# Fitting a minibinder to a head-tail adaptor protein

This site on the Brevundimonas head-tail adaptor protein poses two chemical problems at once. It offers a largely hydrophobic helical surface, and around that surface stand arginines and a lysine, all positively charged. A binder has to cover the greasy patch while accommodating the charges beside it.

Target sequence: MMSFAGRVARMQDAVFQTLGEDADWAGFPDPVRVRYREFDAVEGFGGSQVLVADRVIMVRRSEIQSPVDGDLVVLVASGRRFRVTGDPKIDRKGRWVCVVAEE

The starting design is a 75-residue minibinder with three helices: SAEEDAREALAEGREHLEELKELFRKKPSAQTIQFLRDVRAEVRRRTAPARAALEERIDALDREMEETIRRMEAQ

Its first two helices face the target. Every structure here is computed, and every verdict on binding is a prediction from a modelled interface, with nothing measured. Each variant is compared with the baseline, the best design up to that point.

## Helix 1 and the target's basic cluster

What do E8Q, E19H and D38A do together? They are predicted to be severely damaging. In the baseline, binder E8 pairs with target R92 and binder D38 with target R7, while binder E19 forms salt bridges with the target's R35, K93 and R95. The variant has no reliable docked arrangement. Removing three negative charges opposite a positive surface is a plausible cause, though their shares cannot be separated.

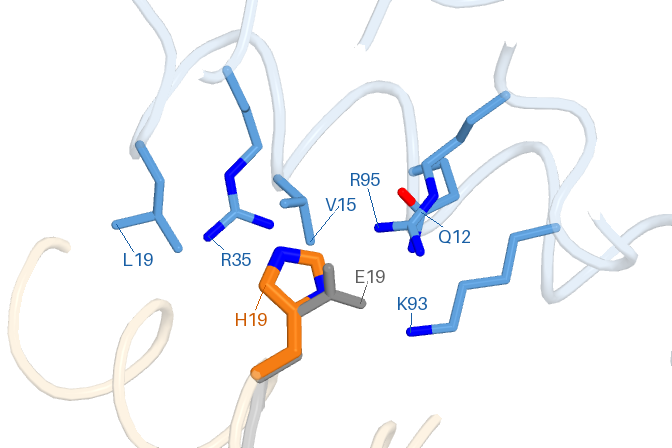
E19H, laid onto the earlier design's pose near target Q12, R35, K93 and R95, with the old side chain gray, the new one orange and target residues blue. These views use one predicted model apiece and draw its polar contacts as dashes; some don't hold up in repeat predictions, and the text doesn't count them.

How does the combination of E12M, E22K and E42D fare? The prediction is that it is damaging. Binder M12 gives up the glutamate's salt bridge to target R92 and rests against target D91 and K93. Binder K22 still touches target L19 but puts a positive charge beside R35, formerly a salt-bridge partner. On helix 2, D42 keeps its contact with target F4, so the two lost charge pairs are the likelier explanation.

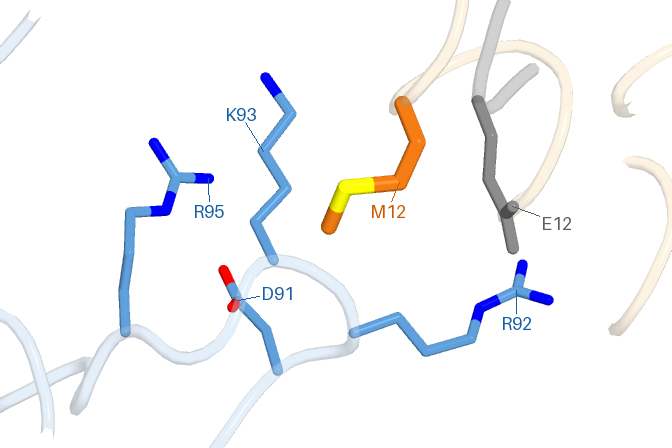
E12M beside target D91, R92, K93 and R95.

What about E12F, E22L and L23F? This set is predicted to be very damaging, and the model cannot place the binder with confidence. Two acids that paired with target R92 and R35 become hydrophobic. Binder L23, which lay against target V15, T18 and L19, becomes a bulkier ring. Lost charge, crowding or both could be responsible.

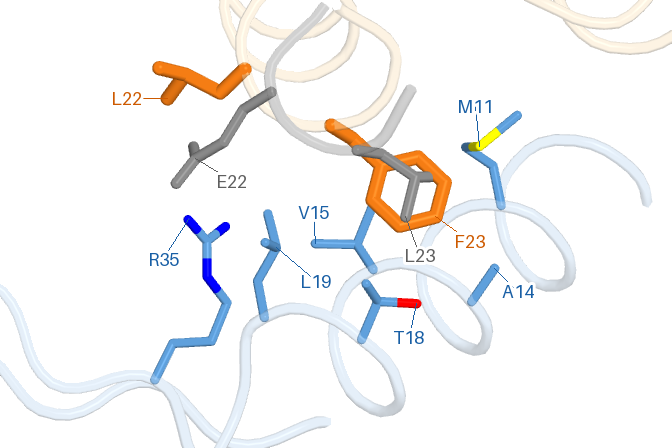
L23F and E22L with target M11, A14, V15, T18, L19 and R35.

Does A2R, at the start of helix 1, make a difference? It is predicted to be neutral. Neither alanine nor arginine holds a contact with the target. Binder E15 picks up a salt bridge to target K93 in this model, with no evident benefit.

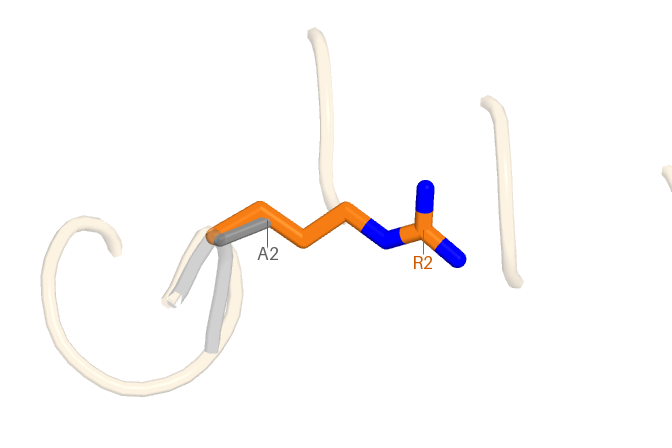
A2R, with no target residue close enough to draw.

What follows from E22D, K27N and E42T? A strongly damaging effect is predicted. Binder D22 keeps its charge and its contact with target L19 but loses the salt bridge to R35, presumably because aspartate is one carbon shorter. Loop residue 27 only grazes target T18 before and after, and binder T42 still meets target F4. Binder E19 and L23 also lose touch with target V15, so the harm may be spread across the interface.

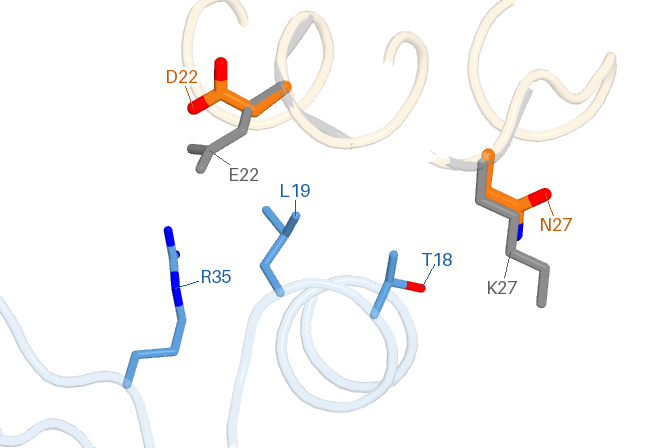
E22D and K27N near target T18, L19 and R35.

What happens with E19L alone? Leucine here is predicted to be damaging. The binder's glutamate made three salt bridges, hydrogen-bonded to target Q12 and leaned on V15. Leucine only touches target K93, and binder H16 and F35 both lose contact with target V8. This single mutation suggests that a hydrocarbon side chain cannot replace a carboxylate among so many polar partners.

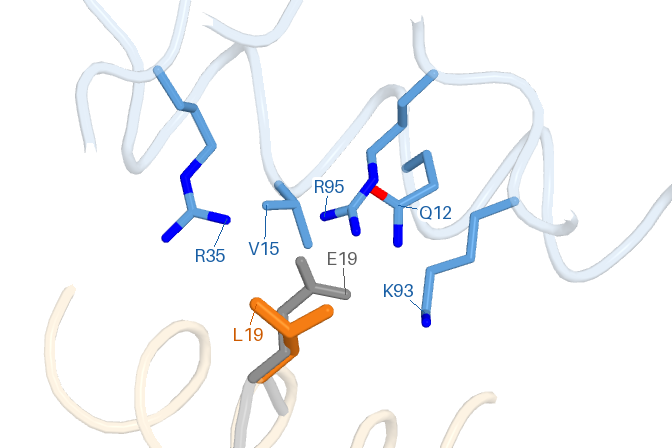
E19L among target Q12, V15, R35, K93 and R95.

And E15D, one turn earlier on the helix? It is predicted to be advantageous, and it joins the baseline. Binder E15 lay along target K93 and paired with R95, whereas D15 pairs with K93. The shorter side chain may hold its charge in a better place, but glutamate also reaches K93 in several variants, so that bridge is an incomplete explanation.

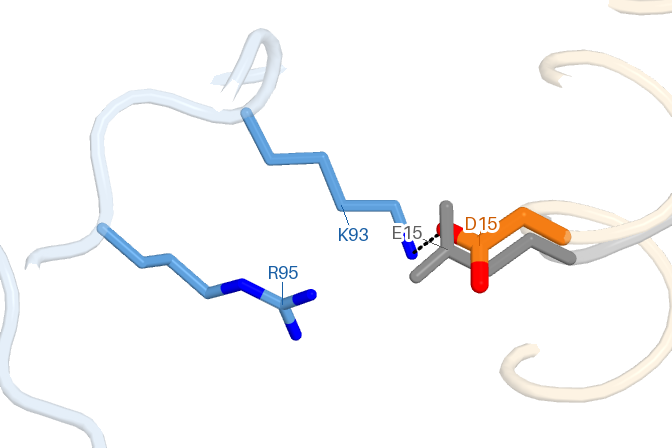
E15D with target K93 and R95.

Does A2R behave differently alongside D15? Again the prediction is neutral. Binder position 2 makes no lasting contact with either side chain, so the added charge appears too remote to matter.

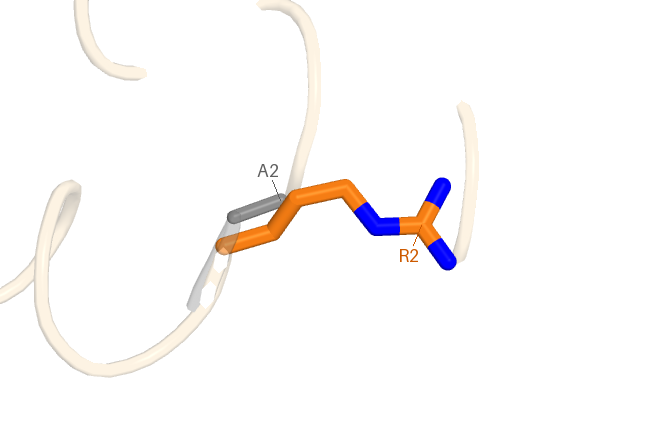
A2R, with no target residue in drawing range.

## Helix 2 and the target's helical surface

What is the effect of D15H, T32N and D38N? They are predicted to be highly damaging, leaving no dependable model of the complex. Binder D15 and D38 paired with target K93 and R7, while T32 only brushed target M11. Asparagine is about the size of aspartate but uncharged, and histidine is mostly neutral. Losing an acid on each helix is a reasonable suspect.

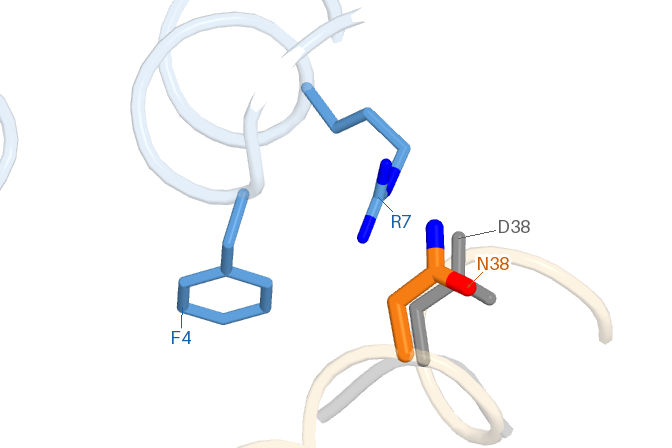
D38N, laid onto the earlier design's pose, with target F4 and R7.

How do T32V, D38E and I69L compare with the baseline? They are predicted to be tolerated, without a gain, and are not kept. Binder E38 retains the salt bridge to target R7 and also lies along that side chain. Binder V32 loses a faint contact with target M11, and position 69 on helix 3 stays clear of the target. Nearby, binder F35 moves from target R7 toward R10 and A14, and binder V39 reaches M11 as L20 and Q31 leave it.

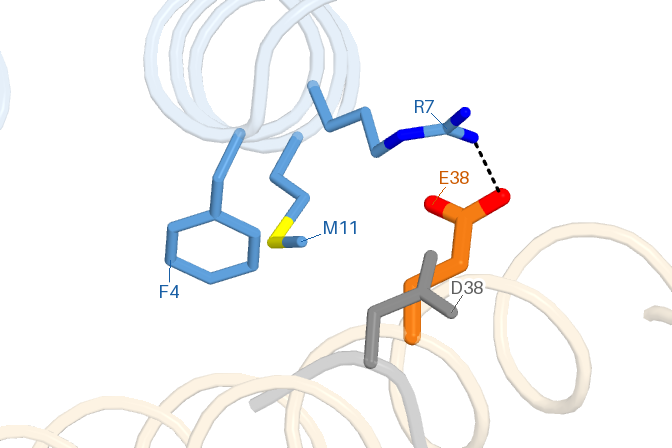
D38E with target F4, R7 and M11.

## Both helices, from rim to center

What comes of E8P, D15N and K26R? This trio is also predicted to be tolerated, and the baseline stands. Binder P8 loses the salt bridge to target R92, and N15 replaces the one to K93 with a hydrogen bond. Binder R26 keeps the lysine's contact with target L19 and adds T18, hydrogen-bonding to its backbone. Gains may offset losses, or these two acids may be individually dispensable.

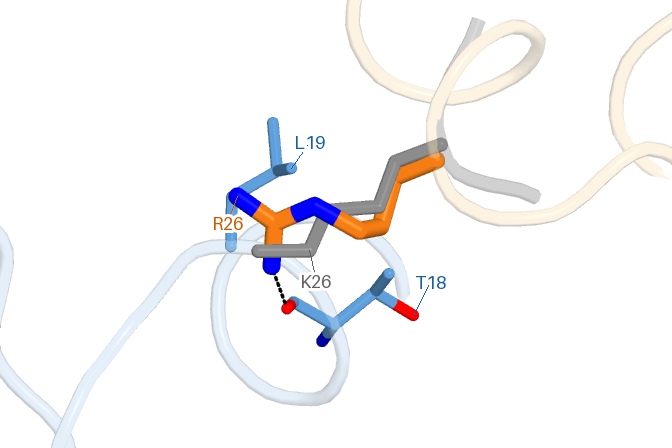
K26R next to target T18 and L19.

How does the design respond to E22R, L23R and V39A? The predicted effect is heavily damaging, with no trustworthy binding geometry. Binder E22 paired with target R35, L23 covered target V15, T18 and L19, and V39 touched target F4. The mutations would plausibly bring like charges together, put a charge on a greasy patch and shrink a hydrophobic contact, all at once.

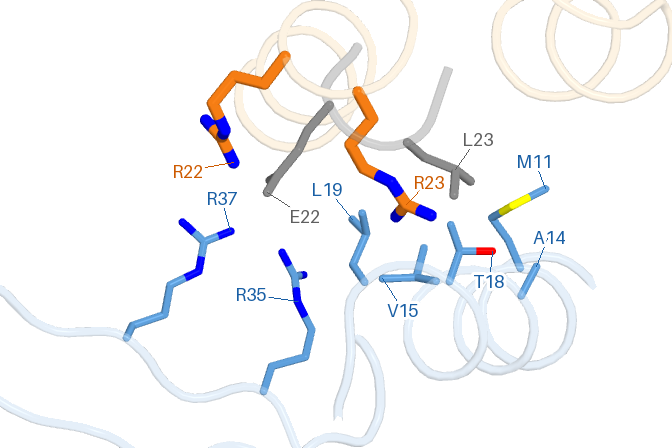
L23R and E22R, laid onto the earlier design's pose, near target V15, T18, L19, R35 and R37.

What do E19W, Q31V and D38W bring? They are predicted to be severely damaging, and the binder finds no convincing placement. Large neutral rings replace the acid that paired with target R35, K93 and R95 and the acid that paired with R7. Binder Q31, which touched target M11, changes too. The result agrees with E19L, although that earlier variant is the cleaner evidence.

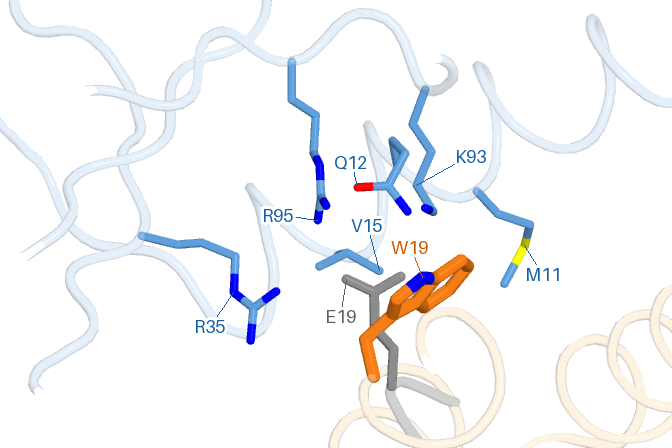
E19W amid target M11, Q12, V15, R35, K93 and R95.

Does T47S, on helix 2, matter? It is predicted to be neutral. The mutation removes a methyl group from a binder residue with no persistent target contact, and serine makes none either.

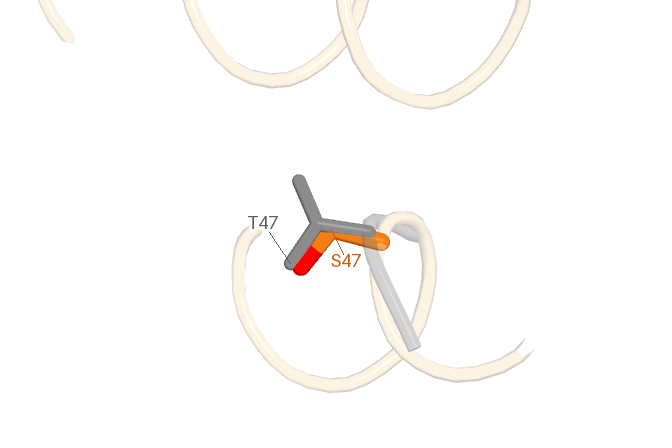
T47S, with no target residue near enough to show.

Where do E8R, E19K and F35Y leave the design? Together they are predicted to be very damaging, and the docking becomes too uncertain to read. Binder positions 8 and 19 turn positive opposite the basic residues they once paired with, which likely causes repulsion. Binder F35, which sat against target R7, V8 and M11, gains a hydroxyl whose own effect cannot be judged here.

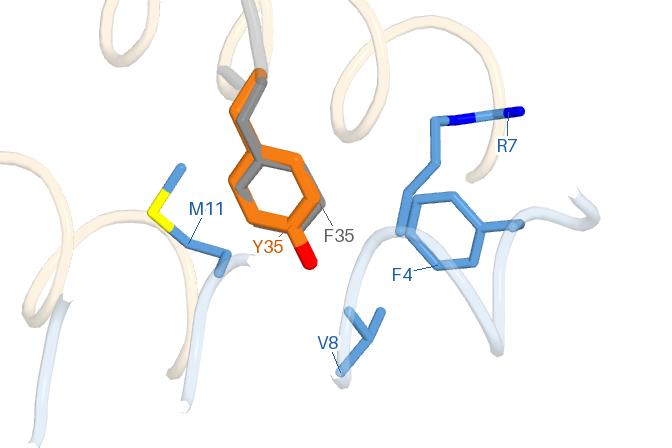
F35Y, laid onto the earlier design's pose, with target F4, R7, V8 and M11.

## The outer positions and the target's R7 and R92

What about A2P, E3I and E55A? The model predicts that they are tolerated, with no improvement. None of these binder positions holds a target contact before or after. A few contacts shift elsewhere, including binder L23 reaching target A14 and F35 moving from target R7 to R10, but the changes appear to balance.

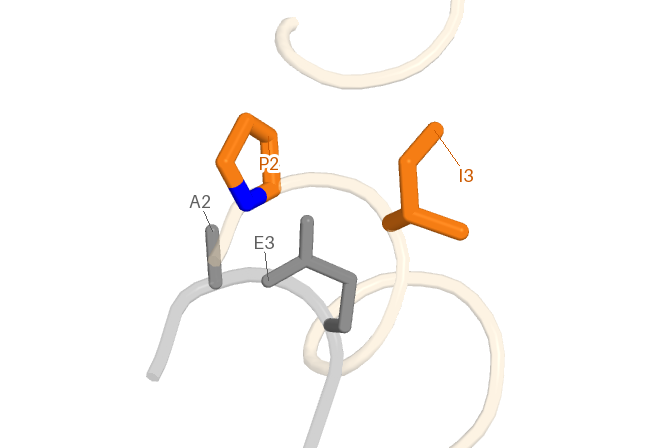
A2P and E3I, with no target residue close enough to draw.

How do D38E, A53G and A60R fare together? They are predicted to be strongly advantageous, and all three enter the baseline. Binder E38 again lies along target R7 while keeping the salt bridge, and G53 and R60 on helix 3 have no steady target partners. Binder L23, F35 and V39 gain target A14, R10 and M11, respectively, while L20 and Q31 leave M11 and F35 leaves R7. D38E and similar shifts appeared earlier in a neutral variant, so the contacts do not explain this gain, and no single mutation can claim it.

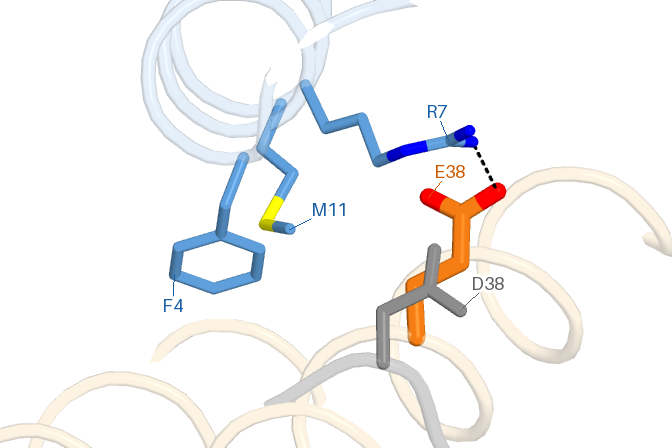
D38E beside target F4, R7 and M11.

What does the charge reversal E8K do? It is predicted to be tolerated, and the baseline is unchanged. Binder K8 makes no stable contact, and binder D15 takes up a salt bridge to target R92. Position 8 seems able to lose its pairing because other acids are within reach of that arginine.

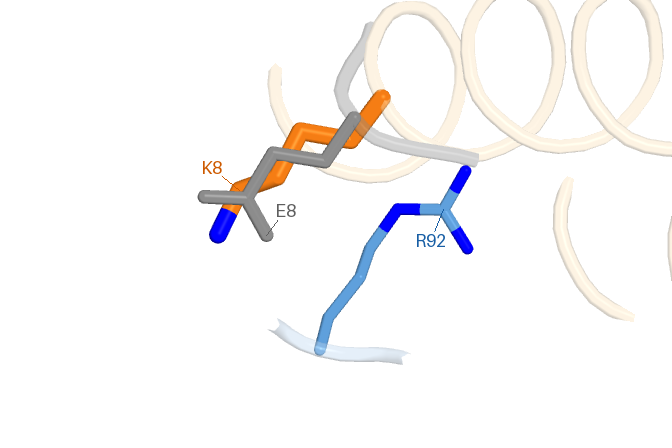
E8K with target R92.

And E12D? The prediction is neutral, so E12 stays. Binder D12 keeps the salt bridge to target R92, and binder E8 adds a contact with the same residue. A long, flexible arginine on a loop can probably meet either length of acid.

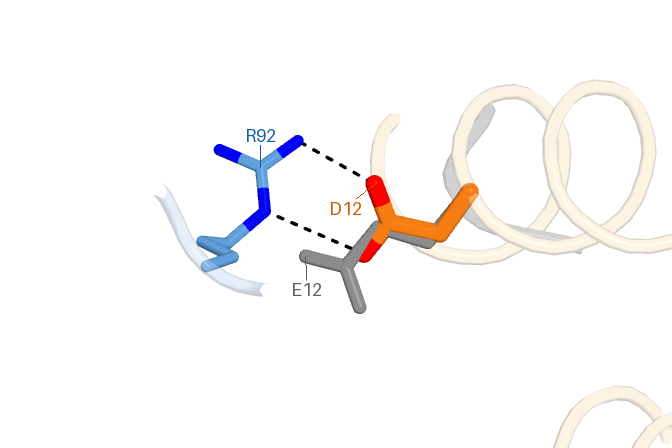
E12D with target R92.

## The whole interface

The best design carries E15D, D38E, A53G and A60R. It is predicted to bind far better than the start, with a confidently modelled interface.

Final sequence: SAEEDAREALAEGRDHLEELKELFRKKPSAQTIQFLREVRAEVRRRTAPARAGLEERIDRLDREMEETIRRMEAQ

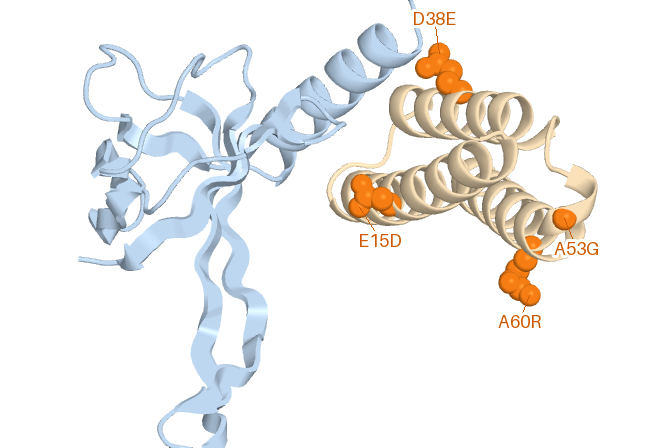
The final complex, with the target pale blue, the binder pale orange and side chains that differ from the start as orange spheres.

The predictions favor an acidic face on binder helix 1. Glutamate at 19 has the clearest support, engaging target Q12, R35, K93 and R95. Aspartate is preferred to glutamate at 15, opposite target K93, although asparagine is tolerated in one combination. Glutamate at 22 reaches target R35, and every variant replacing it does worse, always with other mutations present. Either acid suits position 12 near target R92, while position 8 is forgiving.

Beside these charges, the favored design keeps binder L23 over target A14, V15, T18 and L19, F35 against target R10, M11 and A14, and V39 against target F4 and M11. Hydrophobic side chains suit these spots, though none is tested alone. On helix 2, the models favor keeping an acid at 38 for target R7.

The predictions argue against removing the charge at binder 19, placing positive residues at 19 or 22, putting bulk or charge at 23, and stripping acids from both helices at once. Most changes away from the interface are predicted to be neutral, but G53 and R60 are best kept with E38, since the large predicted gain belongs to the three together.